The starting design is an 80-residue helical minibinder with no well-defined placement on its target, a DUF2147 domain-containing protein from Betaproteobacteria. All structures and binding effects described here come from calculation rather than experiment.

Target sequence: MKHAWKTAGAAVILGLMSQIALADSAAGVWKNIDDETHQAKALIQISEAGGGELSGKIIKLLHKPDAVCDKCEGDLKDKPVNGMTILWGLKKDGESAWSGGKILDPKSGKVYSAKMKLIDGGKKLEVRGFLGVSLLGRSQVWERQ

Starting design: MKKDFFYDEFDVEDYLKMSSDEKYRFLKLVKKEIKEEKKNGKLNGDADEIAEILEKYAEATKDDELKEIIEFIIDIVKSN

The predicted pose of the binder on its target:
Amino acid sequence: MKHAWKTAGAAVILGLMSQIALADSAAGVWKNIDDETHQAKALIQISEAGGGELSGKIIKLLHKPDAVCDKCEGDLKDKPVNGMTILWGLKKDGESAWSGGKILDPKSGKVYSAKMKLIDGGKKLEVRGFLGVSLLGRSQVWERQ
Amino acid sequence: MKKDFFYDEFDVEDYLKMSSDEKYRFLKLVKKEIKEEKKNGKLNGDADEIAEILEKYAEATKDDELKEIIEFIIDIVKSN
């Protein structure tokens, strides 16, 4: 859990204040790690989507590269998971946090509310999915590539 | 076991690892959040799924007092 992170923000001084996009942005390529097997599942590219929002797309599945979202609804049904936008609508909500977004689970086809925050000096991203009650949600930690 | 690509049911397992006091405090916080979100109209459309999640917690909980608390929270979620 994130409990080791006792908000050391007061002591964190970024050395490149005029150019630090890394400390303020979750944009980039992230590796999703399975909590149980510790195996990487996917590479996700997070990028600016306009209007100050971030979105995330699976750019590579590390297992089952031919998987489709057979349980997705609408236009996404049976679409390849590789290349699929699975994270969207995230708006800045604090110095290194974003909220108000959605995350799609391509295995179940379910869409959850999402929020995320940078941790470990921007090397890791905590992504939390939930249905209206964030305490009943689940977090994953992705690693910046 | 059902394994979603990004999200699964492991939060119940994390809850089950808690001590009884931790479980009680967790459920009090969940109840508080549900009441607040309900007042703000933010549970619309999700109430049935939230109830299903809480039912999984209740089914997995062995302590009758804690189970009653979870069932009370479910009633709050389902109420008008």

## Round 1: F5L and L29I

The binder edits F5L, in the N-terminal loop, and L29I, in helix 2, are together predicted to diminish binding. Both exchange one hydrophobic side chain for another, and neither design docks reliably, so contacts offer no explanation. The starting sequence remains the working design.

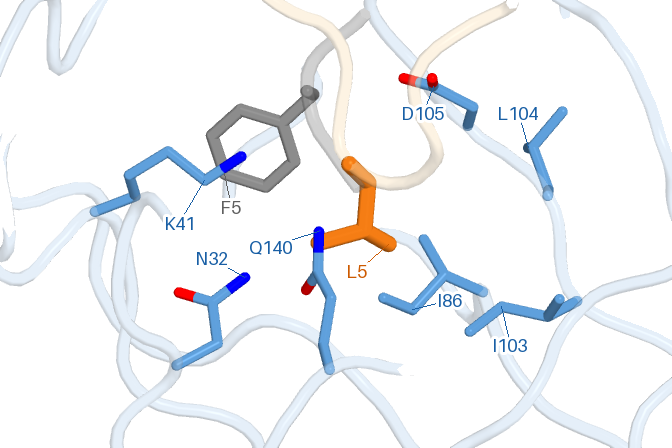
F5L near target N32, I103 and D105, with the old side chain gray, the new one orange and target residues blue. Here and below, any dashes link polar atoms that lie close in one sampled model; a bond that most other predictions lack is treated as absent in the text.

## Round 2: K2H and D11L

K2H with D11L scores above the working design, and both are kept. A defined pose emerges, with loop residue H2 making a backbone hydrogen bond to target K107 and L11, in helix 1, resting against target L136 and G137. Leucine plausibly suits this nonpolar patch better than a charged aspartate, although the two edits are not separated.

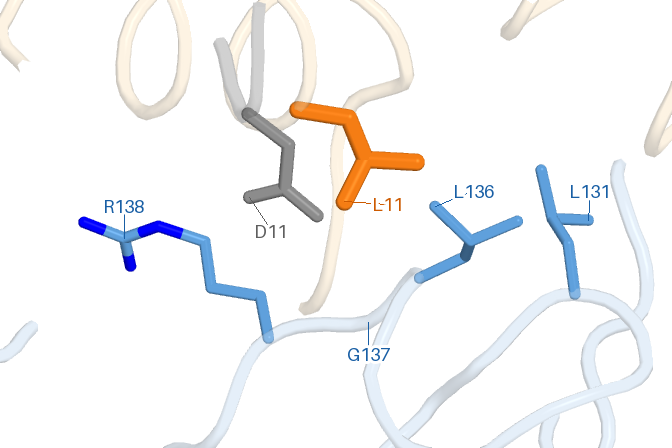
D11L beside target L131, L136, G137 and R138, with the old binder laid onto the new pose.

## Round 3: L29I and I50V

L29I with I50V is predicted to be neutral and is not adopted. Position 29 goes from grazing target L135 to lying against it, while the shorter V50, in helix 3, keeps target L131 but loses L136. The two changes may offset each other.

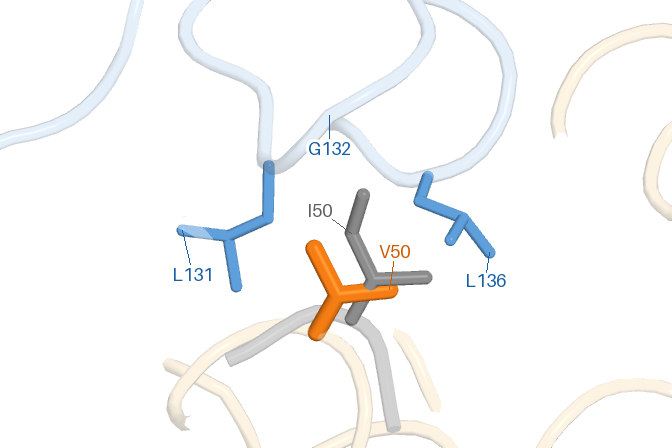
I50V beside target L131, G132 and L136.

## Round 4: F5K

F5K scores about level with the working design, which stands. The loop phenylalanine lies against target Q140 and W142, whereas lysine forms a salt bridge with target E36. The pose shifts, bringing binder F6 against target K107 and S108, and binder Y7 against target Y112, apparently trading one set of contacts for a comparable one.

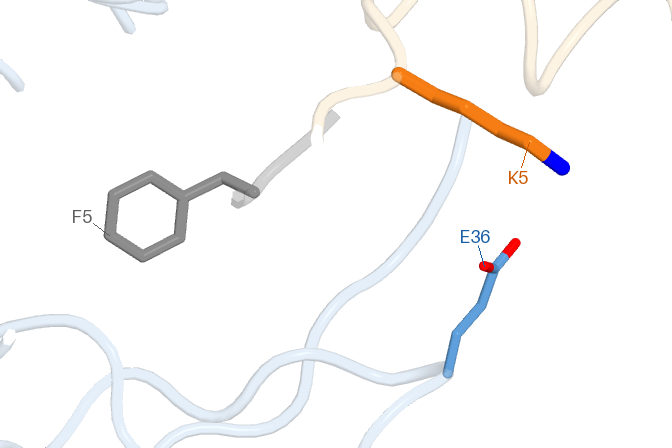
F5K and target E36, with the old binder laid onto the new pose.

## Round 5: F26V and E37D

F26V with E37D brings a large predicted loss and is discarded. In helix 2, F26 contacts target L135 and E37 contacts target V133, but the variant has no dependable pose. Both replacements are shorter and may fail to reach this hydrophobic target loop.

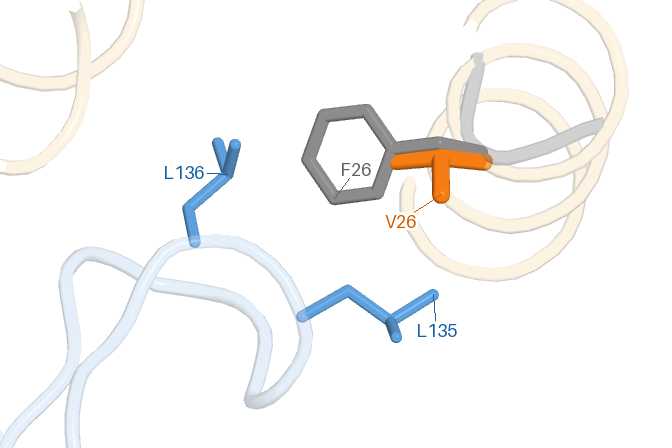
F26V near target L135 and L136, with the variant laid onto the earlier pose.

## Round 6: E33R and Y57E

E33R with Y57E is predicted to be strongly deleterious and is dropped. E33, in helix 2, lies against target V133 and hydrogen-bonds to the backbone of S134, while Y57, in helix 3, contacts target L136. The variant no longer docks reliably. Arginine cannot accept a hydrogen bond as glutamate does, and a new charge beside L136 could also be costly.

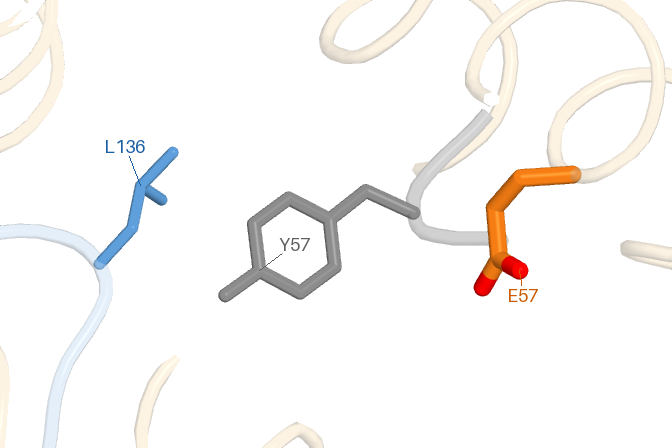
Y57E near target L136, with the variant laid onto the earlier pose.

## Round 7: Y7L

Y7L is predicted to boost binding and joins the working design. The helix 1 tyrosine only skims target D105 and Y112. Leucine nestles among target Y112, F130, L131, G137 and R138, and its backbone hydrogen-bonds to Y112, suggesting that a compact, branched side chain fits this pocket better.

The pose also shifts. Binder D4 gains a salt bridge with target K41, and the D4 and F5 backbones hydrogen-bond to target R138 and D105, respectively. Binder D14 loses its salt bridge with R138, and F26 and Y57 ease away from target L135 and L136.

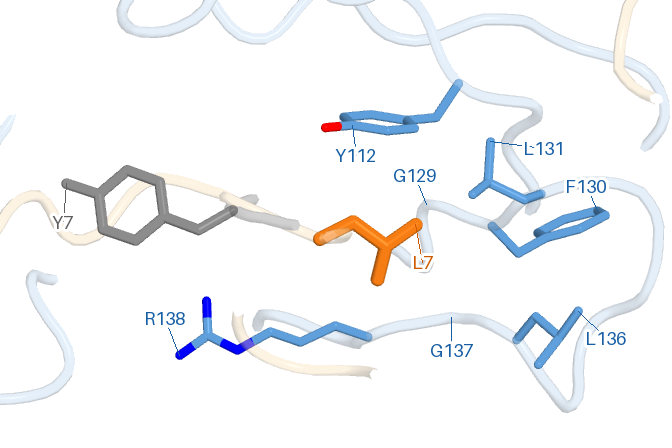
Y7L among target Y112, F130, L131, G137 and R138.

## Round 8: M1S and D46F

With M1S and D46F, the variant is expected to be a stronger binder, and both are carried forward. Residue 1 goes from no persistent contact to brushing target E36. Loop residue 46 gives up a hydrogen bond to the backbone of target G132 and spreads across V111, Y112, L131 and G132. This broader nonpolar contact is a likely contributor, though it is not tested alone. Binder E33 also gains hydrogen bonds to the backbone of target S134 and L135, while binder L43 leaves G132.

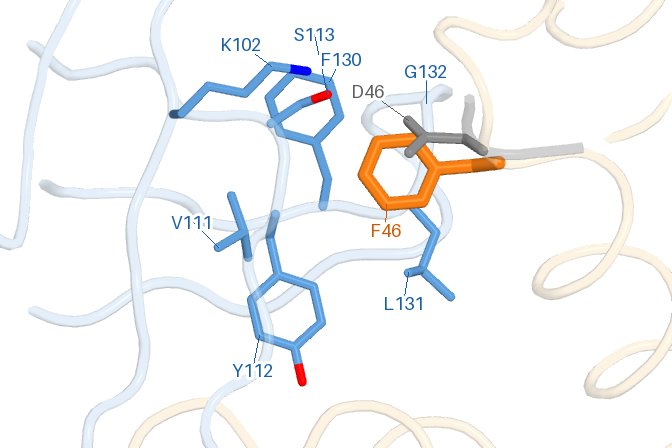
D46F beside target V111, Y112, L131 and G132.

## Round 9: F6D and I53V

F6D with I53V gives a predicted gain, and both enter the working design. Loop residue F6 only grazes target D105 and Y112, whereas D6 forms a salt bridge with target K110. Position 53, in helix 3, stays at the fringe of target L131. Elsewhere, binder D4 moves away from the like-charged target D105, E33 settles against L135, and F5 leaves Q140. Better charge pairing may explain the result, but neither edit is isolated.

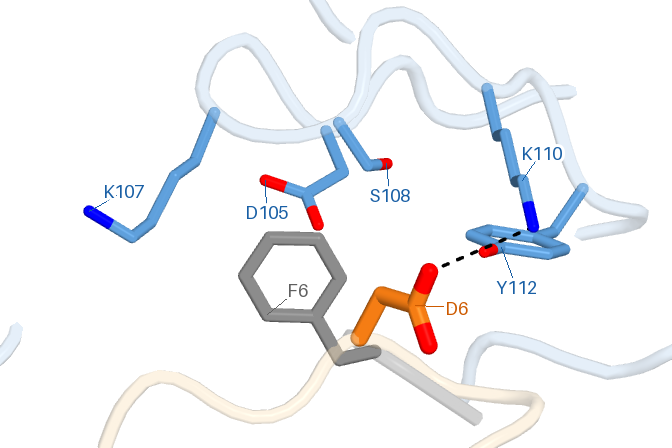
F6D near target D105, K110 and Y112.

## Round 10: K17E

K17E is predicted to leave binding essentially unchanged and is not kept. Neither residue at this helix 1 position makes lasting contact with the target, which probably explains why the charge reversal is tolerated.

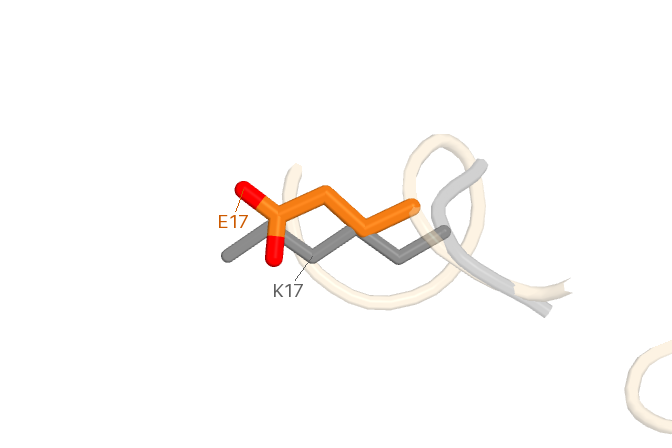
K17E, with no target residue close enough to be drawn.

## Round 11: D4P

D4P is predicted to be neutral, so the working design keeps D4. By now this loop aspartate has no persistent target partner, and proline only brushes target K107, so little is exchanged at the interface.

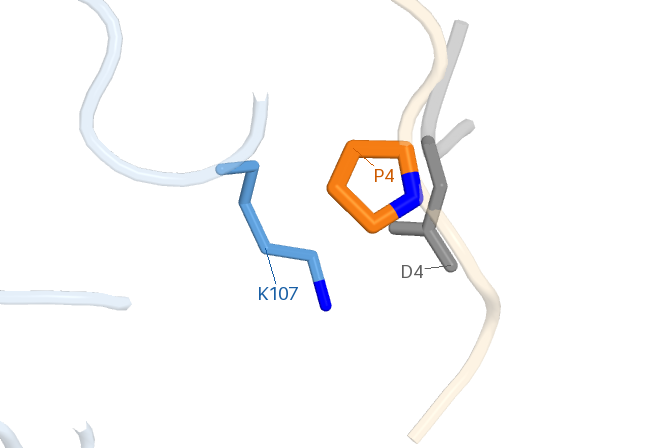
D4P near target K107.

## Round 12: E33W and Y57D

E33W with Y57D scores far below the working design and is set aside, with no reliable pose remaining. E33 runs along target V133, S134 and L135 and hydrogen-bonds to the backbone of the latter two, which a bulky indole is unlikely to reproduce. Y57 only skims target L136, but an acid there could disturb the nonpolar surroundings or the binder's fold. As in round 6, the two positions cannot be disentangled.

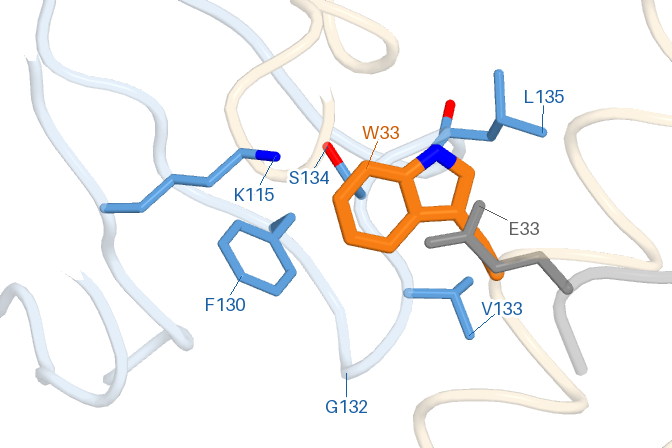
E33W near target V133, S134 and L135, with the variant laid onto the earlier pose.

## Round 13: L7N and F26L

L7N with F26L is predicted to diminish binding sharply and is not retained. The defined pose is lost. Asparagine is close to leucine in size, but its polar amide is probably unsuited to the pocket around target Y112, F130 and L131. F26 only grazes target L135 and L136, though shrinking it may also contribute.

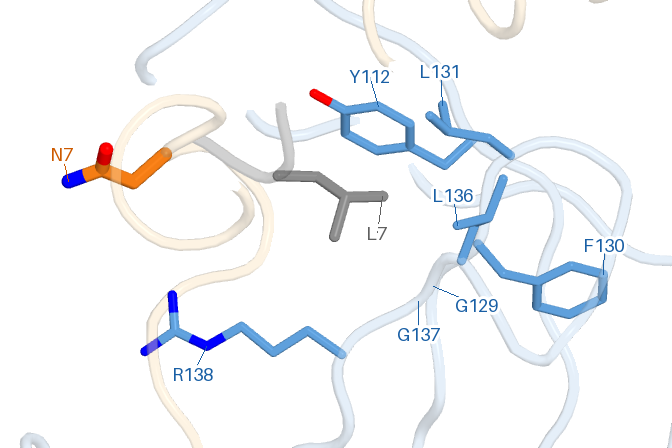
L7N near target Y112, F130 and L131, with the variant laid onto the earlier pose.

## Round 14: L7W and E49N

The L7W and E49N variant is expected to be a much weaker binder and is discarded. Tryptophan keeps target Y112 and R138 and reaches I103 and G129, but loses F130, L131 and G137. Position 49, in helix 3, contacts target L131 either way. Binder D6 loses its salt bridge with target K110, although D8 gains a hydrogen bond to Y112. Like tyrosine, tryptophan may be too bulky to sit as leucine does, but E49N could share the cost.

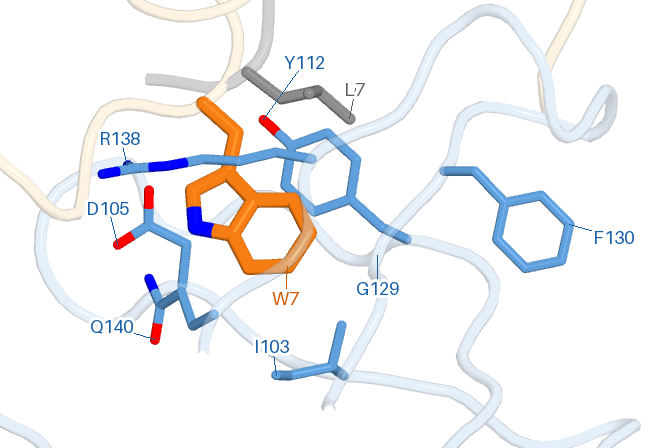
L7W among target I103, Y112, G129, F130 and R138.

## Round 15: L11F and E33S

A large predicted loss follows L11F with E33S, and neither is kept. F11 contacts the same target residues as leucine: L131, L136 and G137. Serine retains target V133 but loses its hold on S134 and L135, including both hydrogen bonds, presumably because it is too short. Binder L7 also loses target L131, so crowding by the larger F11 may play a part.

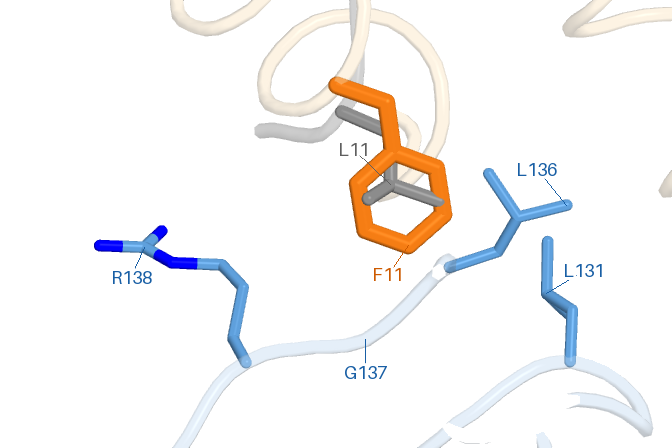
L11F beside target L131, L136, G137 and R138.

## Round 16: F26W and F46Q

F26W with F46Q scores below the working design, which is retained. W26 makes fuller contact with target L135 and L136. Q46 keeps target L131 and hydrogen-bonds to S113 and the G132 backbone, but gives up the ring's contact with V111 and Y112. Binder L11 also loses target L131 and G137, and E33 loses its hydrogen bond to S134. The new polar contacts seem not to repay these losses, though either edit could be responsible.

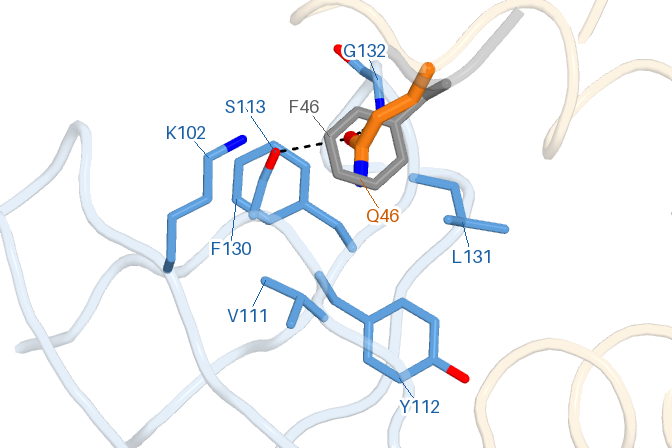
F46Q beside target V111, Y112, S113, L131 and G132.

## Round 17: D4W and D8W

D4W with D8W is predicted to be deleterious and is not adopted. Where D4 has no lasting partner, W4 contacts a broad patch including target I44, I58, I86 and P106. However, W8, in helix 1, makes no persistent contact in place of D8's salt bridge with target K110, and binder D6 loses its bridge too. Losing both charge pairs may outweigh the added hydrophobic contact.

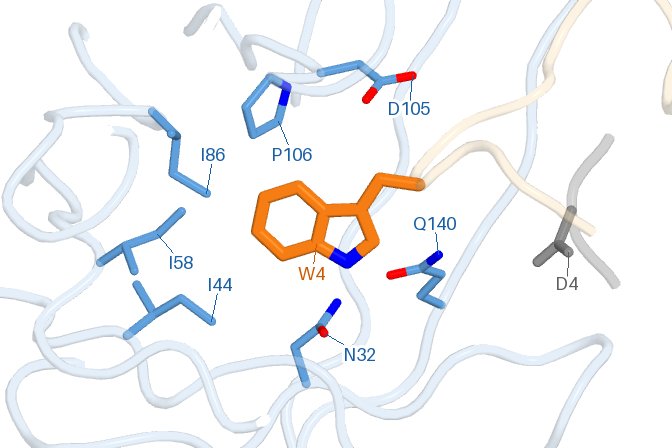
D4W among target I44, I58, I86 and P106, with the old binder laid onto the new pose.

## The final design

The best design is the one reached in round 9, carrying M1S, K2H, F6D, Y7L, D11L, D46F and I53V. It scores far above the starting design and has a confidently predicted interface.

Final design: SHKDFDLDEFLVEDYLKMSSDEKYRFLKLVKKEIKEEKKNGKLNGFADEIAEVLEKYAEATKDDELKEIIEFIIDIVKSN

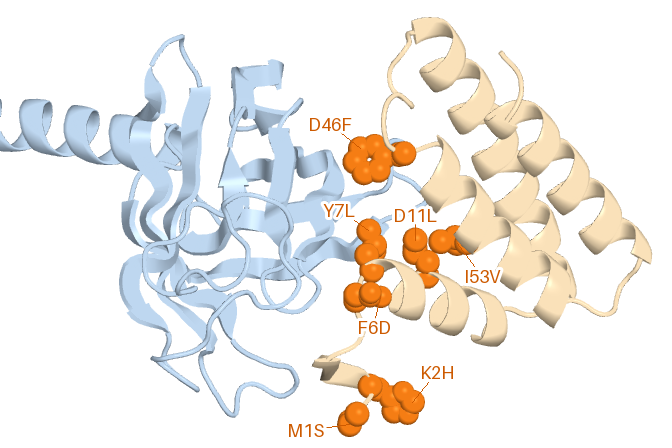
The final complex, with the target pale blue, the binder pale orange and side chains that differ from the start as orange spheres.

## What the predictions favor

The predictions favor nonpolar coverage of the target's L131–L136 loop and the neighboring strands. Binder position 7 does best with leucine, set among target Y112, F130, L131, G137 and R138, and this is the only predicted gain traced to a single edit. Leucine at 11 against target L131, L136 and G137, and phenylalanine at 46 across target V111–S113, L131 and G132, extend this core. Binder V30, I34, E37, E49 and I50 line the loop, and F10 lies against target R138.

The favored polar contacts are binder E33 hydrogen-bonding to the backbone of target S134 and L135, and binder D6 and D8 pairing with target K110. Positions 4 and 17 tolerate the single edits tried.

The predictions disfavor large aromatic or polar residues at 7, polar residues at 46, replacement of E33, smaller residues at 26, acids at 57, and loss of the K110 salt bridges. Most of these cautions rest on paired edits, so the share of each position remains uncertain.